User: A tryptophan lies in this site on a bacterial RNA polymerase sigma subunit, between a helix bearing several alanines and a neighbouring tyrosine. What are we starting from?

Target: MSDEPDPLEAVYDELRRLAARRMASESAGHSLSPTALVHEAWARLAAGSVVWNDRNHFLRLAAVCMRRILVDHARRRGAAKRGGGTPGETLDDVAQPERSEELLALDEALGDMALERPDHARLVELRFFGGLSSDEAAQALGVSASTADRMWRYARGWLQIRIAGDITGDAGN

Starting minibinder: MSEKKQYIALGRFSYKYAKLLKKKEKNPDGDGGVSRKEVKDFLKEGKELLAKVDDPEVKKAVKKLIKKAEKFFA

Structure prediction before any mutation:
Amino acid sequence: MSDEPDPLEAVYDELRRLAARRMASESAGHSLSPTALVHEAWARLAAGSVVWNDRNHFLRLAAVCMRRILVDHARRRGAAKRGGGTPGETLDDVAQPERSEELLALDEALGDMALERPDHARLVELRFFGGLSSDEAAQALGVSASTADRMWRYARGWLQIRIAGDITGDAGN
Amino acid sequence: MSEKKQYIALGRFSYKYAKLLKKKEKNPDGDGGVSRKEVKDFLKEGKELLAKVDDPEVKKAVKKLIKKAEKFFA
Repeated sequence: MSDEPDPLEAVYDELRRLAARRMASESAGHSLSPTALVHEAWARLAAGSVVWNDRNHFLRLAAVCMRRILVDHARRRGAAKRGGGTPGETLDDVAQPERSEELLALDEALGDMALERPDHARLVELRFFGGLSSDEAAQALGVSASTADRMWRYARGWLQIRIAGDITGDAGN
Repeated sequence: MSEKKQYIALGRFSYKYAKLLKKKEKNPDGDGGVSRKEVKDFLKEGKELLAKVDDPEVKKAVKKLIKKAEKFFA
């Protein structure tokens, strides 16, 4: 105990900061709070038996977990809209339905991007889902800030074309 | 126990599991260098933690780690 500095508290506080940043870009009335996001991400990381090696490794895994949580949350909101009959979990989910459809479209397009450009997809995951700044994402990927900026511009353009080209980008309405 | 404390405790429990895994990876032959006492103590800590926490996601995660440890270090 005393020989083990408490890096887990510092890591937990970092995860809270990232979740707060990620959710600060959401519209008012989003049903998932930053606290709920961080706690669910932390629980999934711990349940996955994550071997904490360094901060950058942790941040990459946290971004993956936050992506899964946000996508799962969006899917539950879409299912509640279609089903209309699963009230228990849906009250938190109904604030921004069109935002859910956009998130699901992004997740699908990001999966396609990963097939061709996995590092670009990882950058988007870190920045959009993980709450990392441009510099933090560059650091987590091990690339220069200028390289990360170039990758980001390419990825945004690629995703905009893919998503705009899908007339029914929500697929599930 | 406060919500933050429950999540920190979960993180500490998960870290102990990871240390057991790392010990086994360093000793891939034989028992993996993880004693029956170490596994028993880990499982006991998990059960005690379940008794202290009331957050459903924390409970779910602790149960999952206990199950993994029982299966992997049997």

Reply: The binder lays its first helix across that tryptophan, the target's Trp42, with its third helix alongside. All structures and binding changes here are computed, not measured in a lab. Each variant is built on and compared with the best design so far, the incumbent.

User: The binder's Glu57, in helix 3, sits near the target's Glu40. Is predicted binding better or worse after changing Glu57 to Gln?

Reply: Better, so this becomes the incumbent. Gln57 only grazes the target's His39 and Glu40, so the gain probably comes from removing repulsion between like charges.

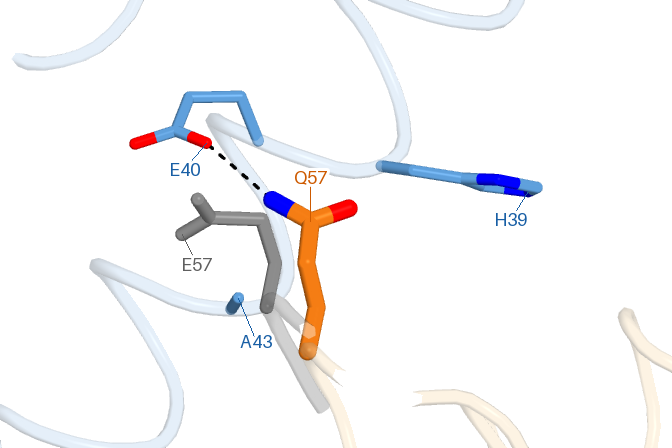
Glu57 to Gln near target His39, Glu40 and Ala43, with the old side chain gray, the new orange and target residues blue. These views use one predicted model apiece and draw its polar contacts as dashes; only those that persist from model to model count as bonds in the text.

User: Binder Tyr7 lies against target Tyr12, His39 and Trp42, Ser14 hydrogen-bonds to the backbone of target Ala46, and Ala61 skims target Ala43. Are Tyr7 to Arg, Ser14 to Asn and Ala61 to Glu together favourable?

Reply: Strongly unfavourable, as predicted, with no reliable placement of the binder. Losing the ring amid target aromatics may hurt, but no change is isolated.

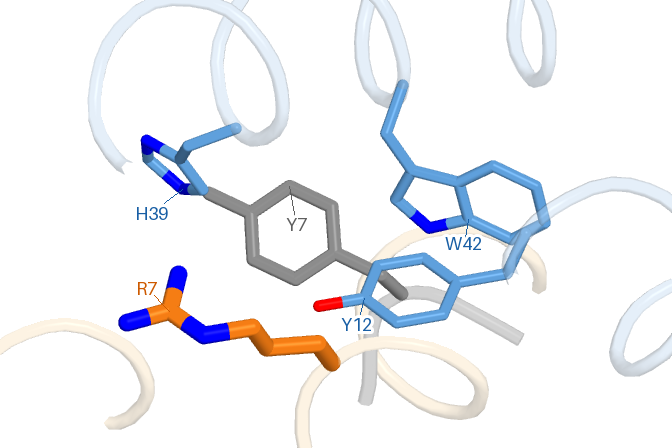
Tyr7 to Arg beside target Tyr12, His39 and Trp42.

User: Binder Lys64 just reaches target Ala47. Does Lys64 to Glu weaken or strengthen the modelled association?

Reply: It does neither, and the incumbent stays. Glutamate makes the same faint contact, so charge seems unimportant here.

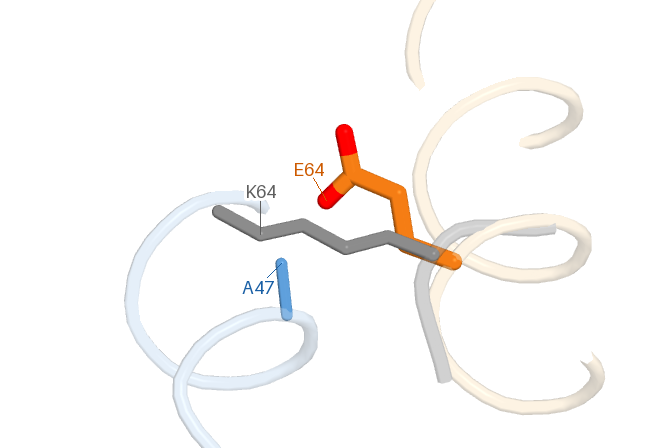
Lys64 to Glu near target Ala47.

User: Would the binder do better or worse with Tyr7 to Trp alone, against target Tyr12, His39 and Trp42?

Reply: Neither, it should be similar, so tyrosine stays. Tryptophan keeps those contacts, reaches target Ala43 and hydrogen-bonds to His39, while binder Tyr17 loses target Ser49. Either ring appears to suit this aromatic patch.

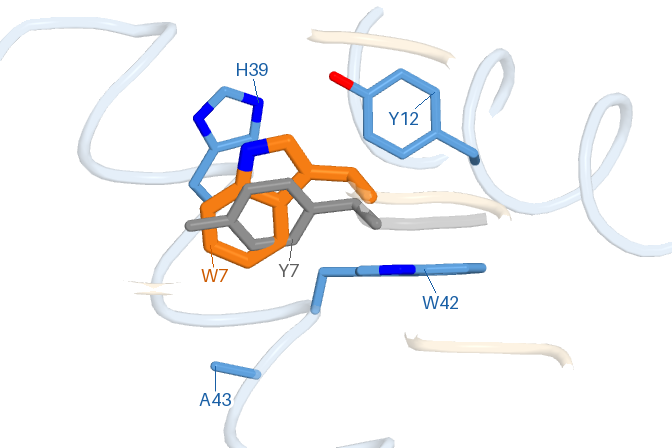
Tyr7 to Trp among target Tyr12, His39, Trp42 and Ala43.

User: Binder Glu3 hydrogen-bonds to target His39, while Ser14 and Lys64 meet target Ala46 and Ala47. Is combining Glu3 to Gly, Ser14 to Leu and Lys64 to Glu favourable?

Reply: The prediction is very unfavourable, with no dependable docking. Glu64 was harmless alone, so suspicion falls on glycine loosening the helix, leucine crowding the target, or both.

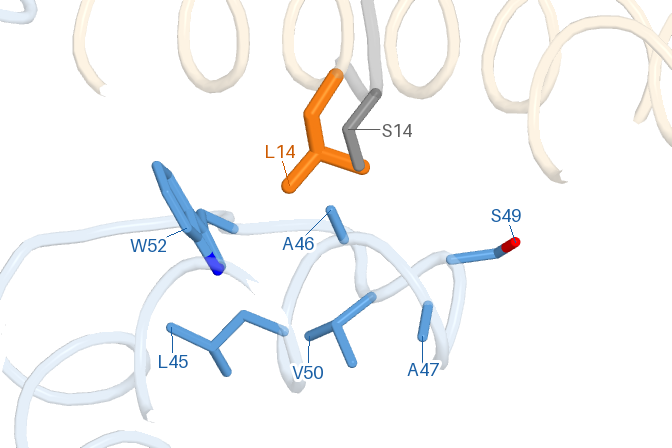
Ser14 to Leu near target Leu45, Ala46, Ala47 and Ser49.

User: Binder Ile8 rests against target Glu9 and Tyr12. Does Ile8 to Ala weaken or strengthen the association?

Reply: It is predicted to weaken it greatly, leaving the binder's position uncertain. A methyl group is probably too short to cover the tyrosine ring.

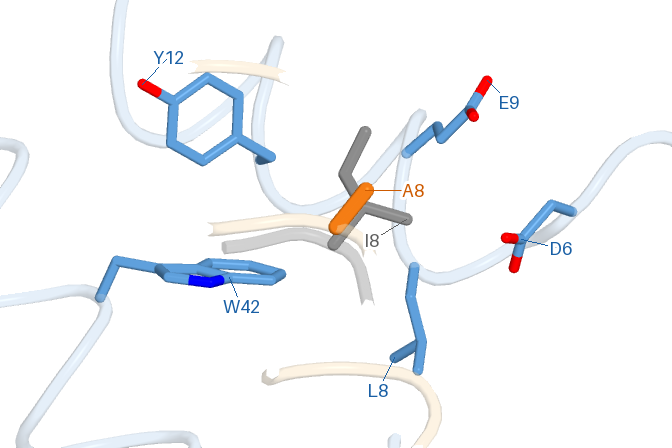
Ile8 to Ala near target Leu8, Glu9 and Tyr12.

User: Binder Leu10 covers target Ala43 and Ala46. Better or worse after Leu10 to Phe?

Reply: Worse, in the prediction. Phenylalanine keeps Ala46 but loses Ala43, perhaps because a rigid ring fits this helix face less closely.

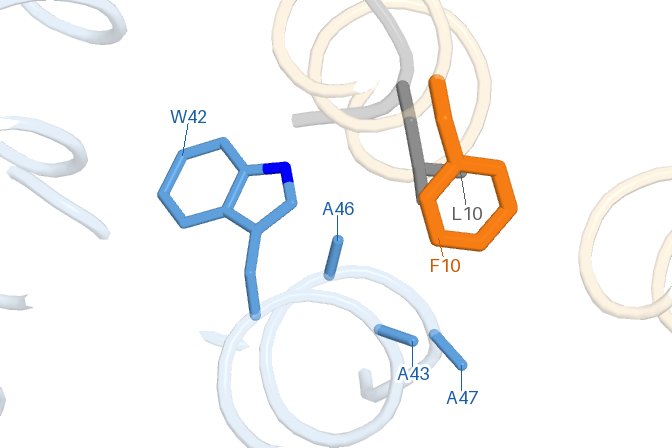
Leu10 to Phe opposite target Ala43 and Ala46.

User: Binder Ser14 bonds to the backbone of target Ala46, Tyr15 leans on target Val51 and Trp52, and Pro56 has no lasting contact. Are Ser14 to Ala, Tyr15 to Gln and Pro56 to Glu favourable together?

Reply: Favourable, as modelled, and all three carry forward. Ala14 still meets Ala46 without the hydrogen bond, and Glu56 stays clear. Gln15 touches target Leu8 and hydrogen-bonds to the backbone of target Val50. That bond may help, though the credit cannot be divided.

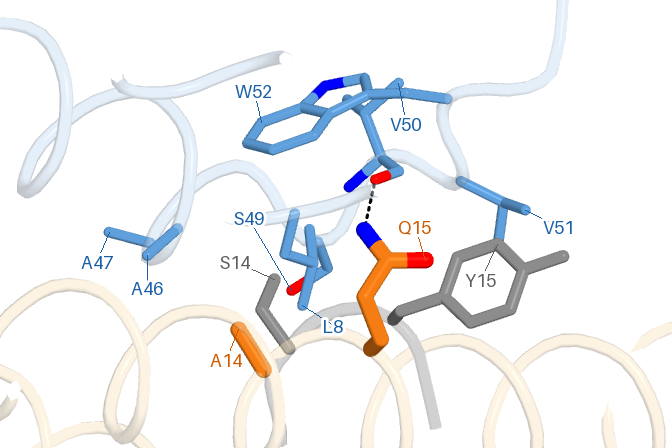
Tyr15 to Gln and Ser14 to Ala near target Leu8, Ala46, Val50 and Trp52.

User: Binder Gly11 lightly brushes target Leu8 and Trp42. Does Gly11 to Trp weaken or strengthen binding?

Reply: It weakens predicted binding. The ring contacts target Leu8, Trp42, Leu45, Ala46 and Trp52, but binder Lys4 loses its salt bridge to target Glu9, and Tyr17 leaves target Ser49. The bulk probably shifts the helix.

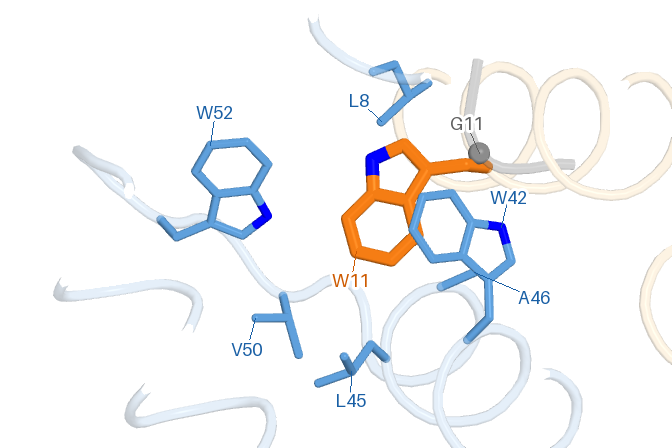
Gly11 to Trp among target Leu8, Trp42, Leu45 and Trp52.

User: Binder Leu10 now touches target Ala46. Would Leu10 to Asn be better or worse?

Reply: Much worse, the prediction suggests. Asparagine makes no stable contact, and binder Gln15, Tyr17 and Ala18 lose contacts with target Ser49 or Val50. A short polar group seems a poor match for alanine's methyl.

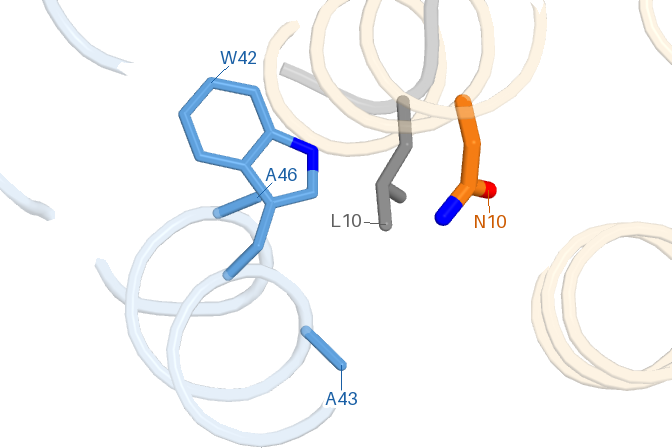
Leu10 to Asn near target Trp42, Ala43 and Ala46.

User: Binder Tyr17 lies against Ser49 in the target's loop. Is Tyr17 to Leu favourable or unfavourable?

Reply: Highly favourable by prediction, making a new incumbent. Leucine only skims Ser49, but binder Lys22 gains target Val51 and Lys68 settles against Ser49. The smaller side chain may let the loop approach more closely.

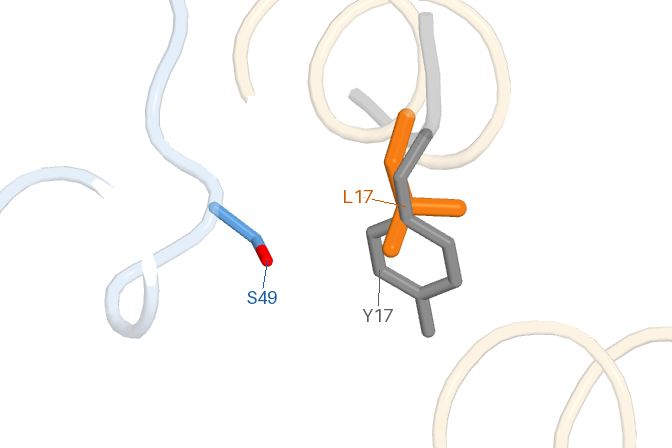
Tyr17 to Leu beside target Ser49.

User: In this incumbent, binder Gly11 still grazes target Leu8 and Trp42. Does Gly11 to Trp weaken or strengthen the association now?

Reply: It sharply weakens the computed association. The ring reaches as far as target Phe58, yet binder Gln15 loses target Trp52 and Ala18 loses target Val50. Again, added contacts seem to cost the overall fit.

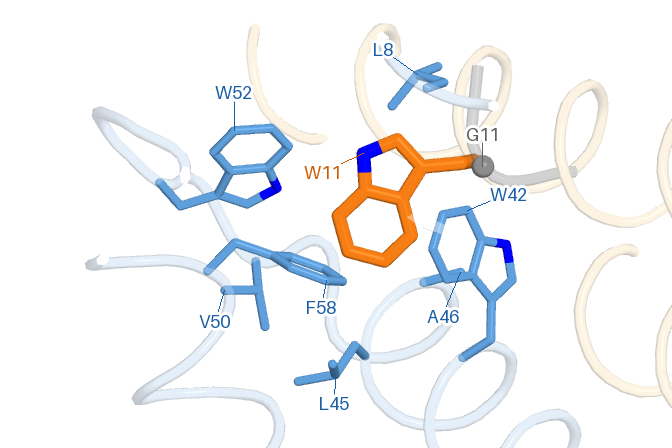
Gly11 to Trp among target Leu8, Trp42, Trp52 and Phe58.

User: Better or worse after Ile8 to Phe, where the binder meets target Glu9 and Tyr12?

Reply: Expected to be far worse. Phenylalanine touches both, but binder Lys4 no longer rests against Glu9, nor Tyr7 against Tyr12. With alanine also faring poorly, this spot appears to need isoleucine's intermediate size.

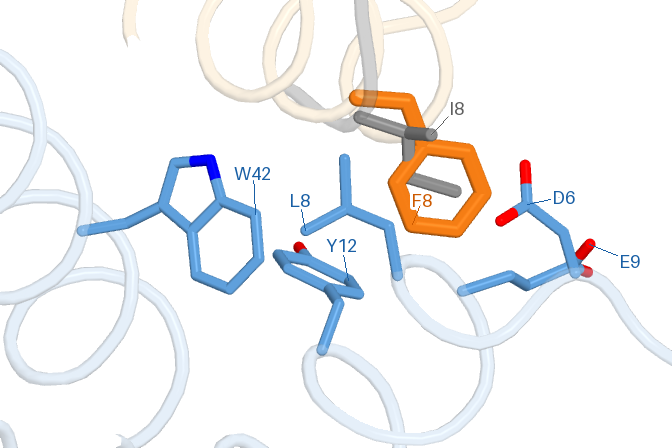
Ile8 to Phe near target Leu8, Glu9 and Tyr12.

User: Binder Val62, in helix 3, has no regular target contact. Is Val62 to Ala favourable?

Reply: It looks neutral in the prediction, so valine stays. Alanine is also away from the target, which probably explains it.

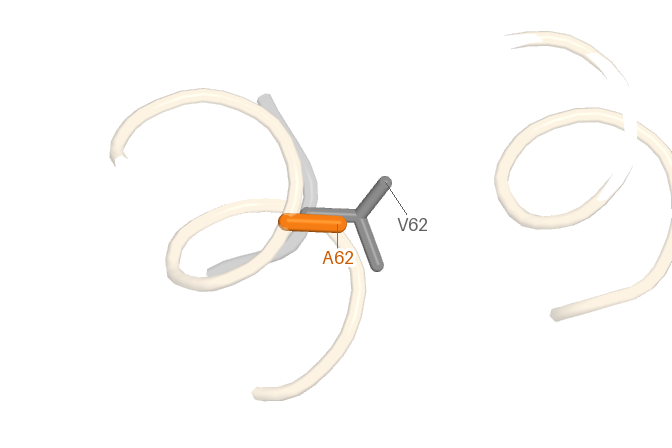
Val62 to Ala, with no target residue close enough to draw.

User: Binder Phe13 is in helix 1 but keeps no contact with the target. Does Phe13 to Leu weaken or strengthen binding?

Reply: Neither, as computed, and it is not kept. Leucine makes no lasting contact either, and presumably serves as a similar hydrophobic filler.

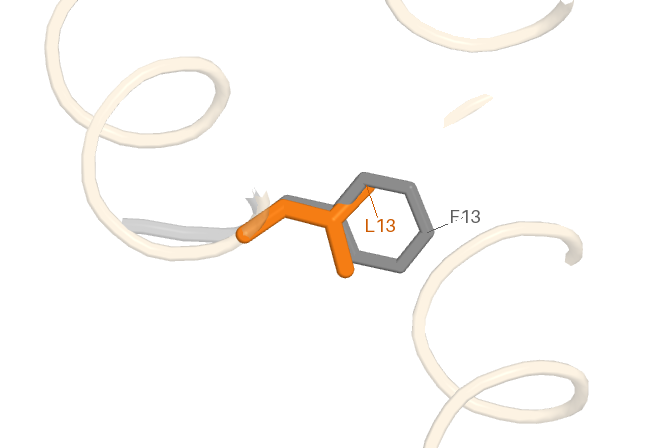
Phe13 to Leu, with no target residue close enough to draw.

User: Binder Ala18 nestles against target Ser49, Val50 and Val51, and Leu21 brushes Ser49. Lys68 hydrogen-bonds to Ser49 and the backbone of target Ala47. Better or worse after Ala18 to Trp, Leu21 to Ile and Lys68 to Phe?

Reply: Predicted to be much worse. Trp18 merely grazes Ser49, the other two lose contact, and binder Gln15 and Lys22 lose their loop interactions. Crowding at 18 and lost hydrogen bonds at 68 are both plausible, but cannot be separated.

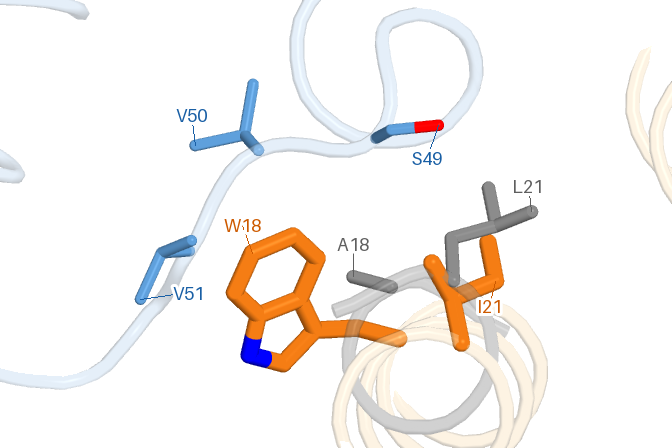
Ala18 to Trp and Leu21 to Ile near target Ser49, Val50 and Val51.

User: Binder Gln15 now hydrogen-bonds to the backbones of target Val50 and Trp52. Is Gln15 to Lys favourable or unfavourable?

Reply: Very unfavourable, as modelled. Lysine only skims Trp52, both bonds vanish, and binder Lys22 and Lys68 lose contacts with the loop. An amide can both donate and accept hydrogen bonds, which probably suits exposed backbone better than lysine, a donor only.

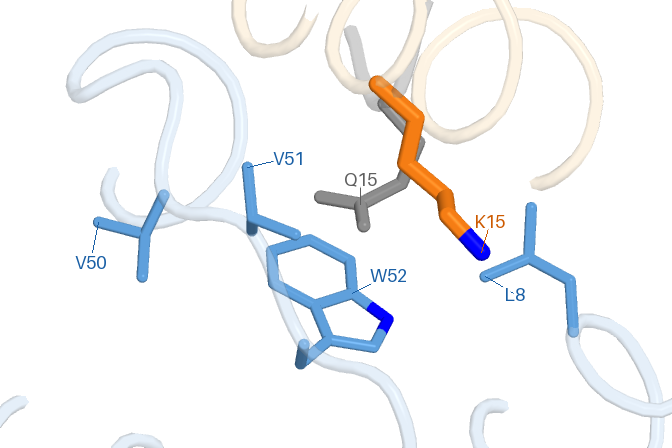
Gln15 to Lys near target Val50, Val51 and Trp52.

User: Ala74, at the binder's tip, has no settled target contact. Does Ala74 to Leu weaken or strengthen the association?

Reply: It is expected to do neither, probably because leucine also stays clear of the target. The incumbent stands.

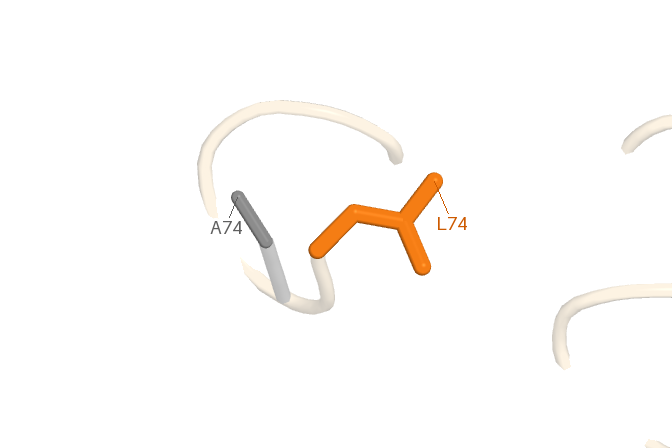
Ala74 to Leu, with no target residue close enough to draw.

User: Which design comes out best overall?

Reply: The one carrying Ser14 to Ala, Tyr15 to Gln, Tyr17 to Leu, Pro56 to Glu and Glu57 to Gln. It is predicted to bind far better than the start, with a confidently modelled interface.

Final binder: MSEKKQYIALGRFAQKLAKLLKKKEKNPDGDGGVSRKEVKDFLKEGKELLAKVDDEQVKKAVKKLIKKAEKFFA

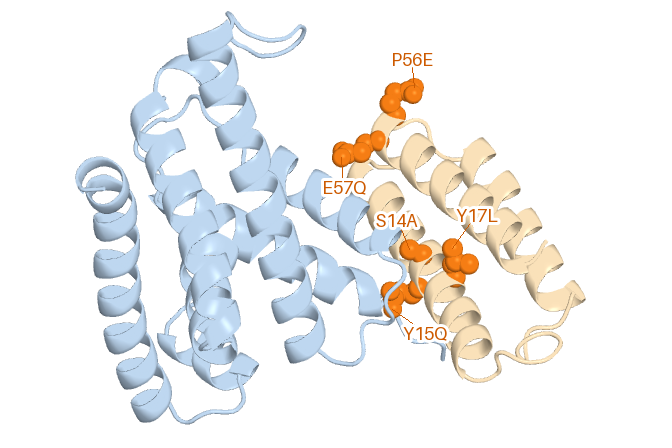
The final complex, target pale blue and binder pale orange, with side chains that differ from the start as orange spheres.

User: So what does this target want from a binder?

Reply: The predictions favour a close-fitting first helix. It needs an aromatic ring at binder position 7, against target Tyr12, His39 and Trp42, isoleucine at 8 over target Tyr12, and leucine at 10 facing target Ala46. Glycine at 11 and alanines at 14 and 18 seem to allow a close approach. Binder Lys4 and Arg12 pair with the target's acidic Glu9, Asp13 and Asp6, though neither is tested.

At the target's loop, the predictions favour glutamine at 15 to bond with the backbone and leucine over tyrosine at 17, with binder Lys22 and Lys68 adding contacts. Near target Glu40, neutral Gln57 is preferred and ends up hydrogen-bonded to it.

They argue against an acid at 57, tryptophan at 11, lysine at 15, and much smaller or aromatic replacements at 8 and 10. The changes tried at 13, 62, 64 and 74 make little predicted difference.